Designing an antibody Fv against an anti-sigma F factor antagonist

The starting design is an antibody Fv whose heavy chain lies along the N-terminal strand and a neighbouring helix of its target, an anti-sigma F factor antagonist from Oscillospiraceae. The light chain covers the adjacent loops.

Target sequence: MEISVLIKNKTLIVSLTGELDHHSAKEVKDMVEEVIKNRGVKNLIFDFSKLSFMDSSGIGVVIGRYKLITAMGGNVAIVSCSRNIDRLLKMSGITKLIATYDSLKGALKTIQEEIS

Starting design: VH: QVQLQQSDAELVKPGASVKISCKASGYTFEEHQMHWAKQKPEQGLEWIGYIFAIVDRTKYNEKFKGKATLTADKSSSTAYMQLNSLTSEDSAVYFCKRPPGNHWGQGTTLTVSS VL: DIQMTQSPASLSVSVGETVTITCRASENIHGALAWYQQKQGKSPQLLVYAASKLADGVPSRFSGSGSGTQYSLKINSLQSEDFGSYYCQHGRGSTSTFGGGTRLEIK

This is the structural model for those sequences.
């Protein structure tokens, strides 16, 4: 699991390479919560474009961060380019709560328009 | 442009310590993990660990716990790897790498010689 | 620890040949696998990530495949610049390991 972030206009973008499952979910959860808490972040984008796999532990990370961000009045988006990830997000019901995008540029435009 | 500039080659005696640096430019240093790898002559690559400066978190390959210590200085955008209790088995080229993509330092050659 | 067994250790081949290098993981890594090329005296360079996705600027004669514990890198119509060493690396969990490497030499 490789992790990088970008903070832009109070939006935290979390980019993951590898897998988001029971082996990596706690690390991602703890890291994201710490950055939100310490950097005044309001919005969150999960960039899954380089992710090879996600399971129910990964879904839990997404839902938990969605609840945290929306409780603070912020918005969450997902970037995905994989049929497997898209299918899992749809079957889990996440796509009913969280907008998904083909690109980071598209996700950022929507998140930032809703803020201003 | 992302650039990773590592410190110069080191020649050291057994039992000493060394601190290898990796200076980053062209991006916000703390927002990416910095990974380290070892390559002995005519041998493969070994992953040592990473530091993630935005959350002050490190992870180590179990083989390198106690041998390597990873630190970072956000103000100078520099990652460091200290190697302790050096032996001839520590003679290698050491690389830093910033994921994602293809951003590697040029390598630092360490020679441990009695 | 997830162990990566890479084969062959070395190959002697001619320009224009097709080469396949394999990597076996001791556990399922769910496609969390990268391939690197390394020229003598240079840093490794990323070829493939997520088992099958080409890194930017990598020629299409390179392809990655596999799932579970079994993965392959294929080089079609080998070029003179393709000689060097190749490594796989798993990205499952919070740690990582490299395969033992494959030295690809001109025949």
């Amino acid at each position: 699991m490789e992790i990088s972030v970008l903070i832009k206009n109070k939006t935290l973008i979390v980019s993951l390479t590898g897998e988001l499952d029971h082996h990596s979910a706690k690390e991602v959860k703890d890291m994201v919560e710490e950055v939100i808490k310490n950097r005044g972040v309001k919005n969150l984008i999960f960039d899954f474009s380089k992710l090879s796999f996600m399971d129910s532990s990964g879904i839990g990370v997404v839902i938990g961060r969605y609840k945290l961000i929306t409780a603070m009045g912020g918005n969450v988006a997902i970037v995905s380019c994989s049929r497997n990830i898209d299918r899992l997000l749809k079957m889990s019901g996440i796509t009913k709560l969280i907008a998904t995008y083909d690109s980071l540029k598209g996700a950022l435009k929507t998140i930032q328009e809703e803020i201003s | 442009q992302v650039q990773l500039q590592q410190s110069d080659a080191e020649l050291v005696k057994p039992g000493a310590s060394v601190k290898i640096s990796c200076k980053a430019s062209g991006y916000t240093f703390e927002e990416h993990q910095m990974h380290w790898a070892k390559q002995k002559p005519e041998q493969g690559l070994e992953w040592i660990g990473y530091i993630f400066a935005i959350v002050d978190r490190t992870k180590y390959n179990e083989k390198f716990k106690g041998k390597a210590t990873l630190t970072a200085d956000k103000s100078s955008s520099t990652a460091y790897m200290q190697l302790n209790s050096l032996t001839s088995e520590d003679s290698a080229v050491y690389f830093c790498k910033r994921p994602p993509g293809n951003h590697w330092g040029q390598g630092t050659t360490l020679t441990v010689s009695s | 620890d997830i162990q990566m067994t890479q084969s062959p250790a070395s190959l002697s081949v001619s320009v224009g040949e097709t080469v396949t290098i394999t990597c076996r993981a001791s556990e399922n890594i769910h496609g969390a696998l990268a391939w690197y090329q390394q020229k003598q005296g240079k840093s490794p360079q990323l070829l493939v990530y997520a088992a099958s996705k080409l890194a930017d600027g990598v020629p299409s004669r390179f392809s990655g495949s596999g799932s579970g514990t079994q993965y392959s890198l294929k080089i079609n119509s080998l070029q003179s610049e393709d000689f060097g060493s190749y490594y796989c690396q798993h990205g499952r969990g919070s740690t990582s390991t490299f395969g033992g490497g494959t030295r690809l030499e001109i025949k």

Numbering is sequential along each chain, and residues labelled heavy or light belong to the binder. Every structure and outcome here is computed, and none has been confirmed by experiment.

Heavy E31 and Q33 hydrogen-bond to the target strand's backbone, while heavy F52, I54 and V55 cover a hydrophobic patch formed by target I3, M31 and V35. Heavy E30, R57 and K97 form salt bridges with target R39, E34 and E2, respectively. Light H30, A32 and R92 meet the loops around target E19 and S52. Each round edits the running best, initially this design, and edits carry forward only if the variant comes out ahead.

Problem 1. What does the framework edit light Y49N do?

Solution. It gives a poorer predicted binder. Tyrosine packs against target K50, whereas asparagine only grazes target T17 and K50. The ring probably offers lysine's long aliphatic stem a surface that a short amide cannot.

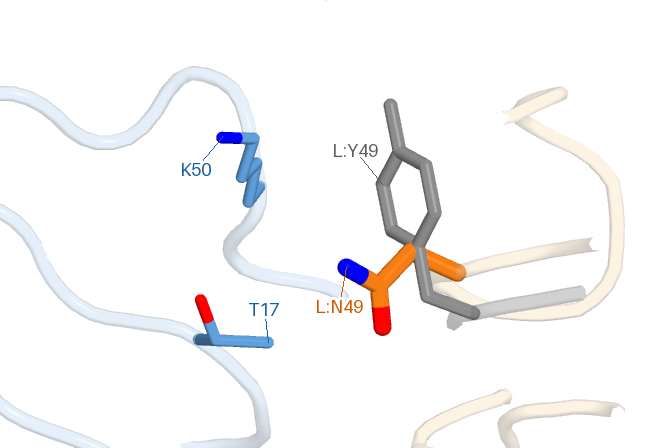
Light Y49N beside target T17 and K50, with the old side chain gray, the new one orange and target residues blue. These views use one predicted model apiece and draw its polar contacts as dashes; the text counts only contacts that most of the models share.

Problem 2. How do heavy E31D, heavy I54Y and light R92S fare together?

Solution. The modelled interface deteriorates sharply, and the variant cannot be placed reliably. Originally, heavy E31 lies along target V5 to I7, heavy I54 rests on target V35 and R39, and light R92 engages target E19 and H23. With all these sites changed at once, no single edit can be blamed.

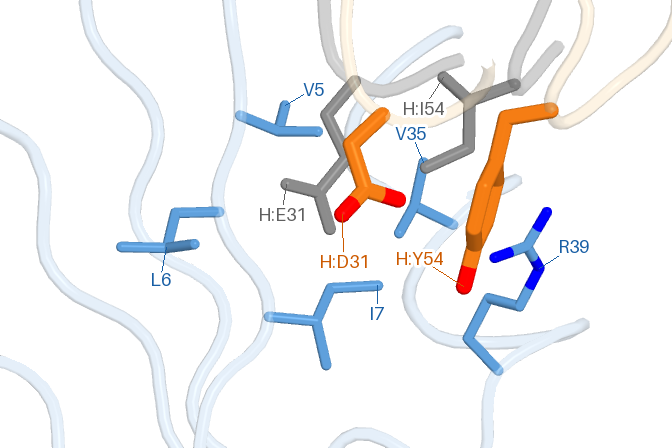
Heavy E31D and I54Y, laid onto the earlier pose, near target V5, L6, V35 and R39.

Problem 3. What about heavy I54Q, heavy R57S and light G91Y?

Solution. This variant falls far behind in the prediction, with its placement again uncertain. The edits make heavy I54 polar, remove the charge that pairs with target E34, and add bulk where light G91 bonds to the backbone of target M1. Any of these could be costly.

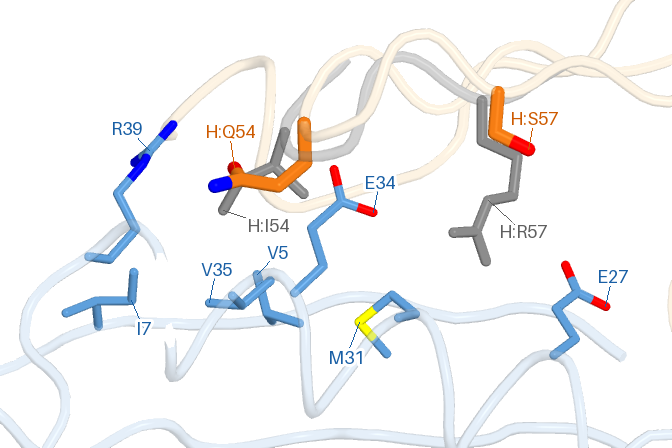
Heavy I54Q and R57S, laid onto the earlier pose, near target E34, V35 and R39.

Problem 4. What follows from adding a hydroxyl through heavy F52Y?

Solution. The edit is expected to hurt greatly. Both rings pack against target I3 and M31, so the contacts do not explain the loss. One possibility is that the hydroxyl sits poorly in these nonpolar surroundings.

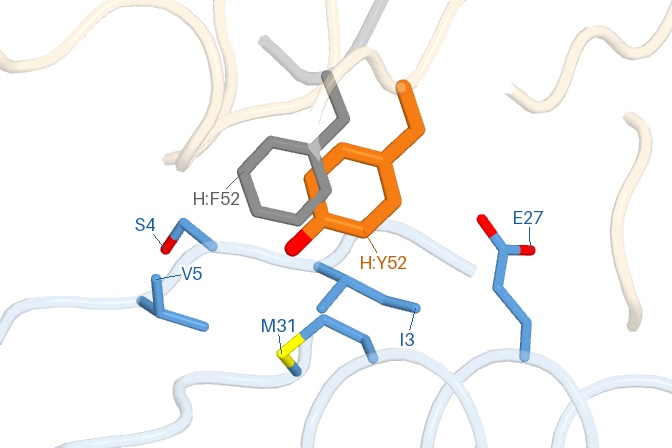
Heavy F52Y beside target I3 and M31.

Problem 5. Where do heavy H35N, R57K and P99R lead?

Solution. They yield a much poorer predicted binder with no dependable pose. Beforehand, heavy H35 brushes target E2, heavy P99 packs against it, and heavy R57 pairs with target E34. Arginine near a glutamate looks attractive, but it may lack room, and its effect cannot be separated from the others.

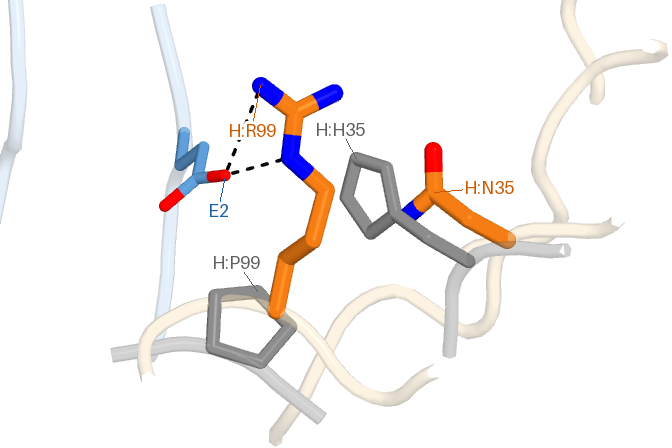
Heavy P99R and H35N near target E2.

Problem 6. What happens with heavy Q33I?

Solution. The modelled interface deteriorates. Glutamine packs on target E2 and I3 and hydrogen-bonds to the latter's backbone, which an isoleucine side chain cannot do. Isoleucine instead meets target S4 and V5, heavy E31 moves its backbone pairing from target V5 to I7, and heavy E30 loses target R39. The binder appears to slide along the strand, suggesting that glutamine helps set the register.

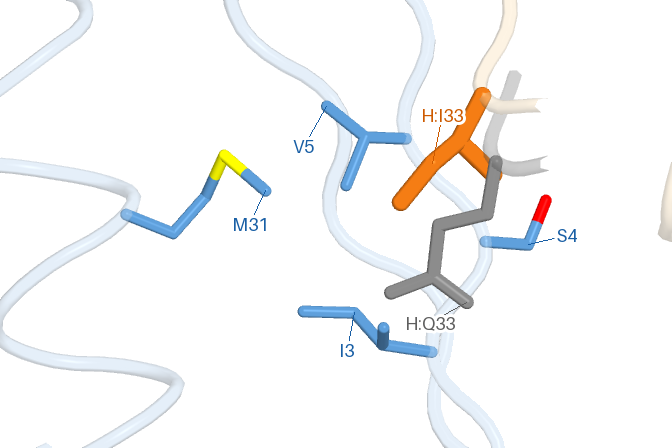
Heavy Q33I near target I3, S4 and V5, with the old binder laid onto the new pose.

Problem 7. How does heavy F52M compare with the running best?

Solution. It comes out behind in the prediction. Methionine keeps target I3 and M31 and also reaches target V5. Touching more residues need not mean fitting better, and a flat, rigid ring may suit this patch more than a flexible chain.

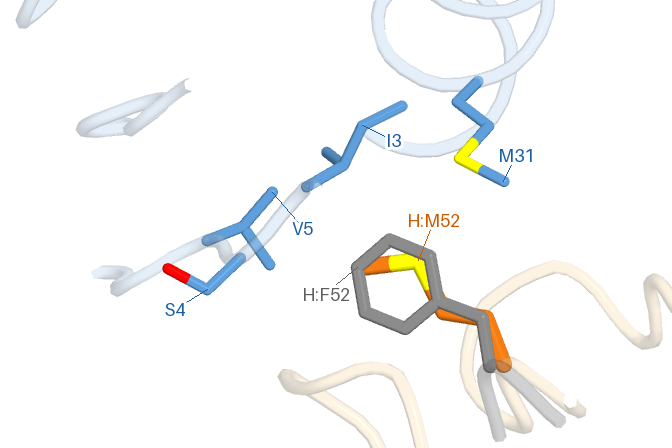
Heavy F52M among target I3, V5 and M31.

Problem 8. What do heavy E30Q, heavy V55I and light Y49Q do together?

Solution. They are expected to hurt considerably. Heavy I55 still packs on target M31 and E34, light Q49 still meets target K50, and heavy H32 and P99 gain hydrogen bonds to target S4. Neutral heavy Q30, however, gives up the salt bridge to target R39, a plausible cause that this combination does not isolate.

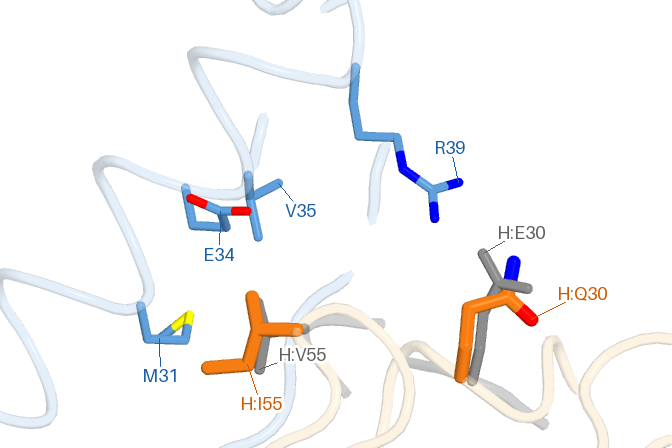
Heavy V55I and E30Q near target M31, E34 and R39.

Problem 9. What comes of heavy F52L, heavy R57G and light I29T?

Solution. The result is a far poorer predicted binder. Leucine keeps target M31 but loses target I3, glycine abandons the salt bridge with target E34, and threonine loses a marginal touch on target E19. Light R92 gains a salt bridge to target D21, which apparently cannot compensate.

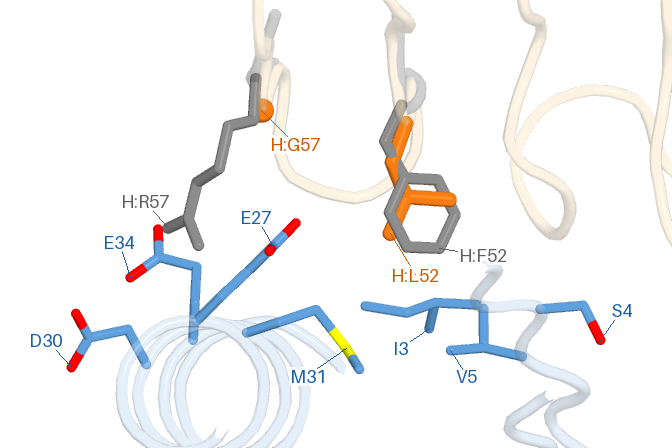
Heavy F52L and R57G near target I3, M31 and E34.

Problem 10. What does an acidic side chain do in light Y49D?

Solution. The design comes out behind in the prediction. Aspartate might in principle pair with target K50, yet it merely skims that residue and target T17. As with asparagine, the tyrosine's packing seems to go unreplaced.

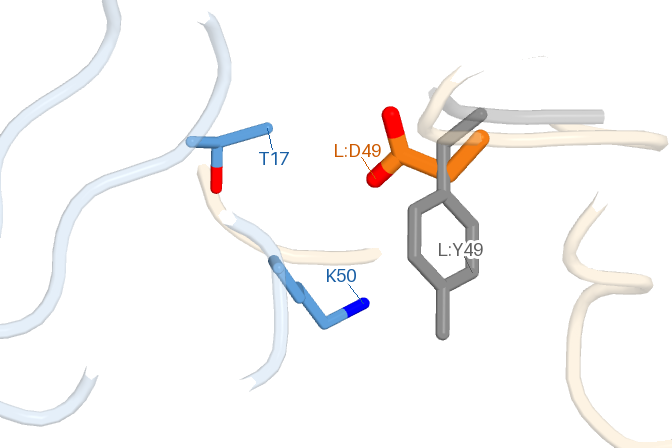
Light Y49D beside target T17 and K50.

Problem 11. How do heavy P100L, light G31H and light G93A fare?

Solution. The modelled interface deteriorates. Leucine adds target S4 and S15 to proline's contact with target K50, while histidine stays peripheral to target S52. Light A93 loses glycine's backbone bond to target M1, and light K53 loses its bond to target S49. These losses may outweigh the gains, and the starting design remains the running best.

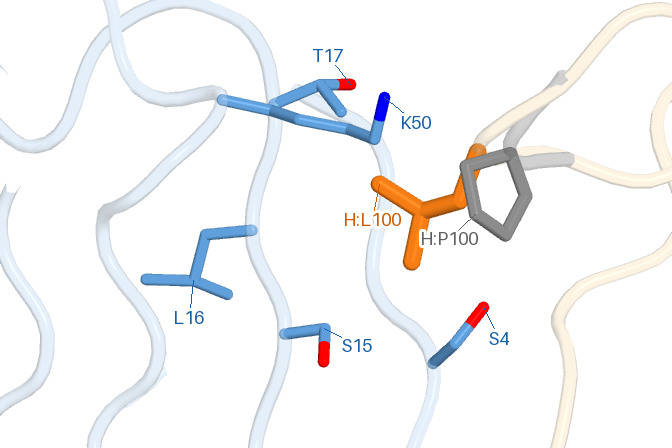
Heavy P100L near target S4, S15 and K50.

Problem 12. What follows from exchanging one basic residue for another in light R92K?

Solution. This is a better predicted binder, and it becomes the running best. Arginine forms a salt bridge with target E19 and hydrogen-bonds to target H23. Lysine lets go of target H23, still packs on target E19 and pairs with target D21. Light A32 now also packs on target E19, and light G91 bonds to its backbone, so the slimmer side chain may let the loops settle closer.

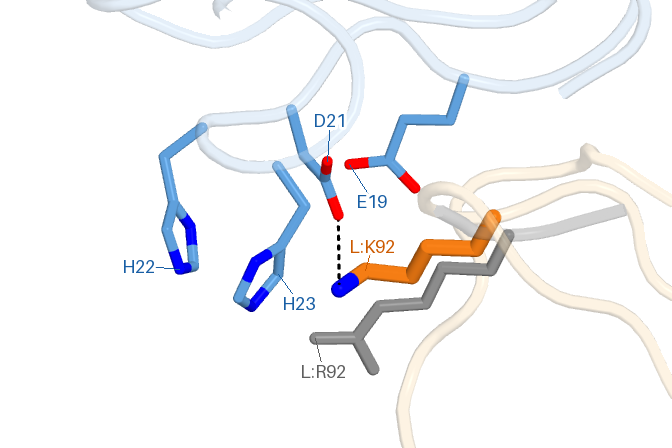
Light R92K near target E19, D21 and H23.

Problem 13. With light K92 in place, what does light S94E do?

Solution. It is expected to hurt. Serine only brushes target H23 and E27, whereas glutamate puts a negative charge beside target E27. Repulsion may unsettle the loop, since light G91 loses its bond to target E19 and light K92 its bridge to target D21.

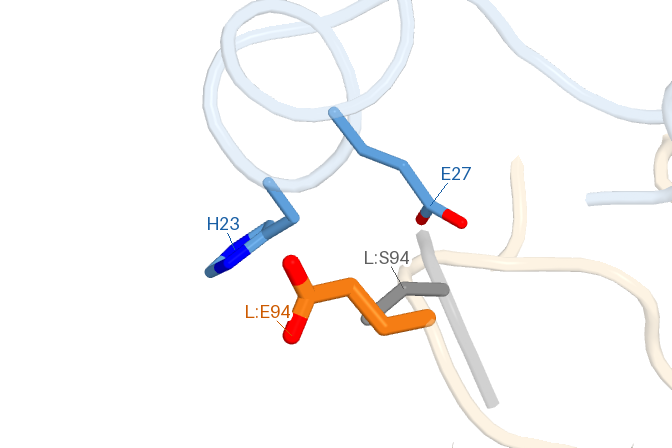
Light S94E beside target H23 and E27.

Problem 14. What happens when light S96Y introduces a ring?

Solution. The variant lands far behind in the prediction. Serine has no lasting contact, and tyrosine reaches the backbone of target M1. But heavy Q33 loses its backbone pairing with target I3, and light H30 loses contacts with target E19 and S52. The ring may wedge the partners apart.

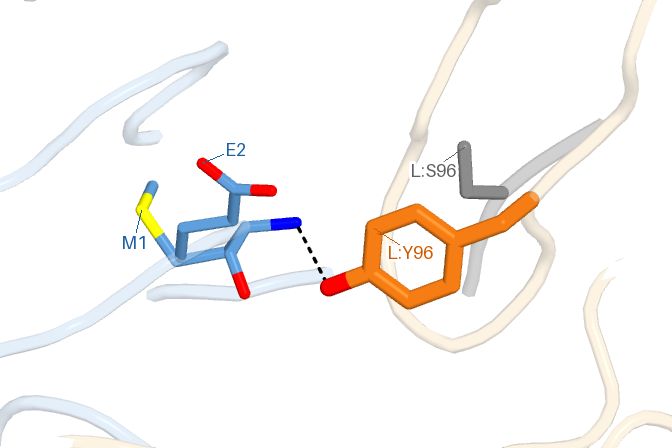
Light S96Y near target M1 and E2.

Problem 15. What is the effect of light G93D?

Solution. The modelled interface deteriorates badly. The backbone bond to target M1 survives, but light A32 and G91 lose their contacts with target E19, and heavy Q33 its backbone pairing with target I3. Given the earlier alanine variant too, this turn may need glycine's small size or flexibility.

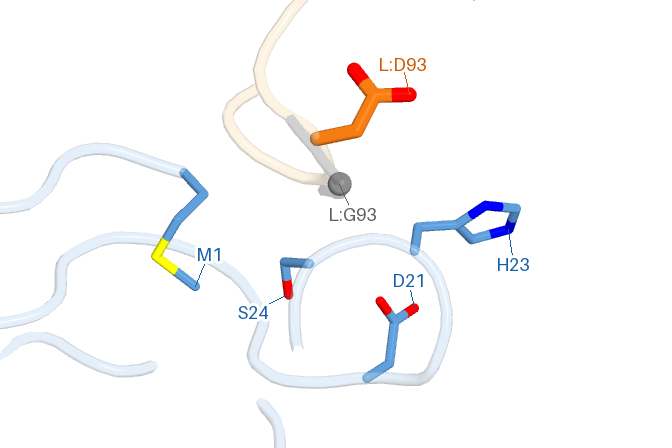
Light G93D near target M1, D21 and H23.

Problem 16. How does heavy P99S fare?

Solution. It makes a much poorer predicted binder. Serine keeps proline's packing on target E2 and adds a hydrogen bond to it. However, heavy P100 loses target K50, and the backbone pairings of heavy Q33 with target I3 and light G91 with target E19 disappear. In this sequence, proline may help hold the loop's shape.

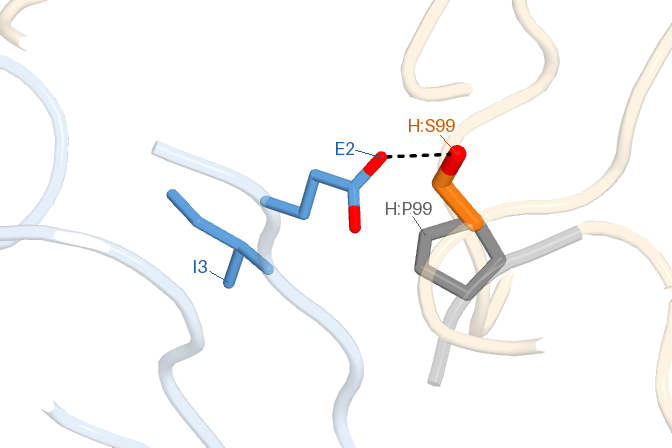
Heavy P99S beside target E2 and I3.

Problem 17. What does a larger ring do in light Y49W?

Solution. It comes out behind in the prediction. Tryptophan adds target S49 to the packing on target K50, but light H30 loses its bond to target S52, light A32 its packing on target E19, and light K92 its bridge to target D21. The extra bulk probably displaces the light chain.

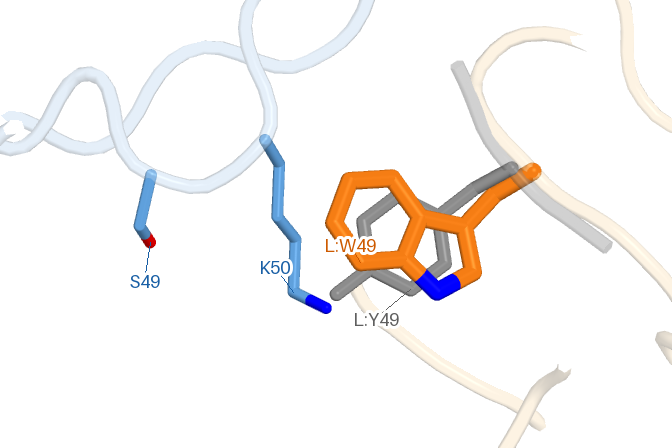
Light Y49W beside target S49 and K50.

Problem 18. What do heavy E31Y, P99S and P100N do together?

Solution. The modelled interface improves, and this variant becomes the running best. Heavy Y31 keeps the backbone pairing with target V5 and extends its packing over target L6 and I7. Heavy S99 still packs on target E2 and now hydrogen-bonds to target S4 and the backbone of target I3. Heavy N100 trades packing on target K50 for hydrogen bonds to target E2, S4, S15 and T17. Elsewhere, heavy H32 bonds to target S4 and light S94 to target E27. Heavy P99S alone does badly, so its effect seems to depend on its companions, perhaps because replacing both prolines lets the loop reshape. No edit can take sole credit.

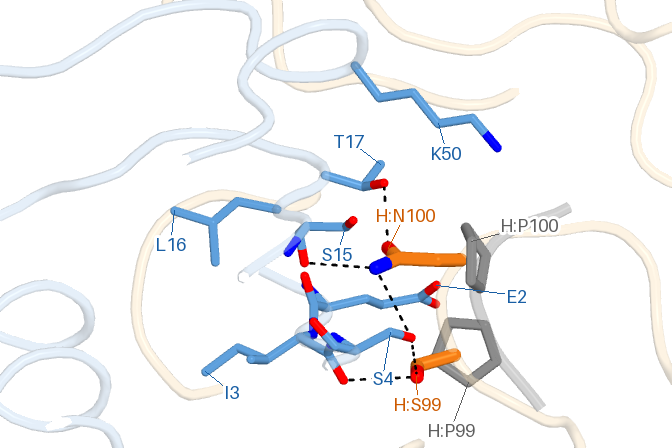
Heavy P100N and P99S near target E2, I3, S4, S15 and T17.

The overall best design carries light R92K with heavy E31Y, P99S and P100N. It is a far better predicted binder than the start, with a confidently modelled interface.

Final design: VH: QVQLQQSDAELVKPGASVKISCKASGYTFEYHQMHWAKQKPEQGLEWIGYIFAIVDRTKYNEKFKGKATLTADKSSSTAYMQLNSLTSEDSAVYFCKRSNGNHWGQGTTLTVSS VL: DIQMTQSPASLSVSVGETVTITCRASENIHGALAWYQQKQGKSPQLLVYAASKLADGVPSRFSGSGSGTQYSLKINSLQSEDFGSYYCQHGKGSTSTFGGGTRLEIK

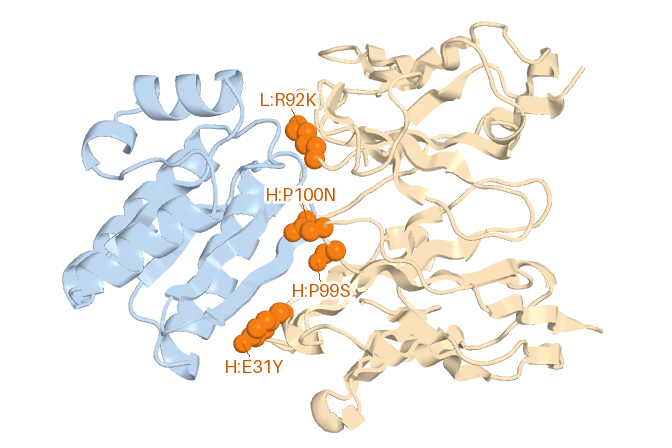
The whole final complex, with the target pale blue, the binder pale orange and side chains that differ from the start as orange spheres.

The predictions favor a binder that stays in register along the target's first strand. Glutamine at heavy 33 bonds to target I3, and tyrosine at heavy 31 works together with small polar residues at heavy 99 and 100. The hydrophobic patch is best served by phenylalanine at heavy 52, alongside aliphatic heavy I54 and V55. The salt bridges from heavy E30, R57 and K97 persist, though none is tested alone.

On the light chain, the predictions favor tyrosine at 49 against target K50, glycine at 93 and serine at 94 and 96. They also favor lysine at 92, which ends up packing on target E19 without its bridge to target D21. They disfavor a hydroxyl on the heavy 52 ring, acidic side chains at light 49, 93 or 94, and extra bulk that gains a local contact while costing backbone bonds elsewhere.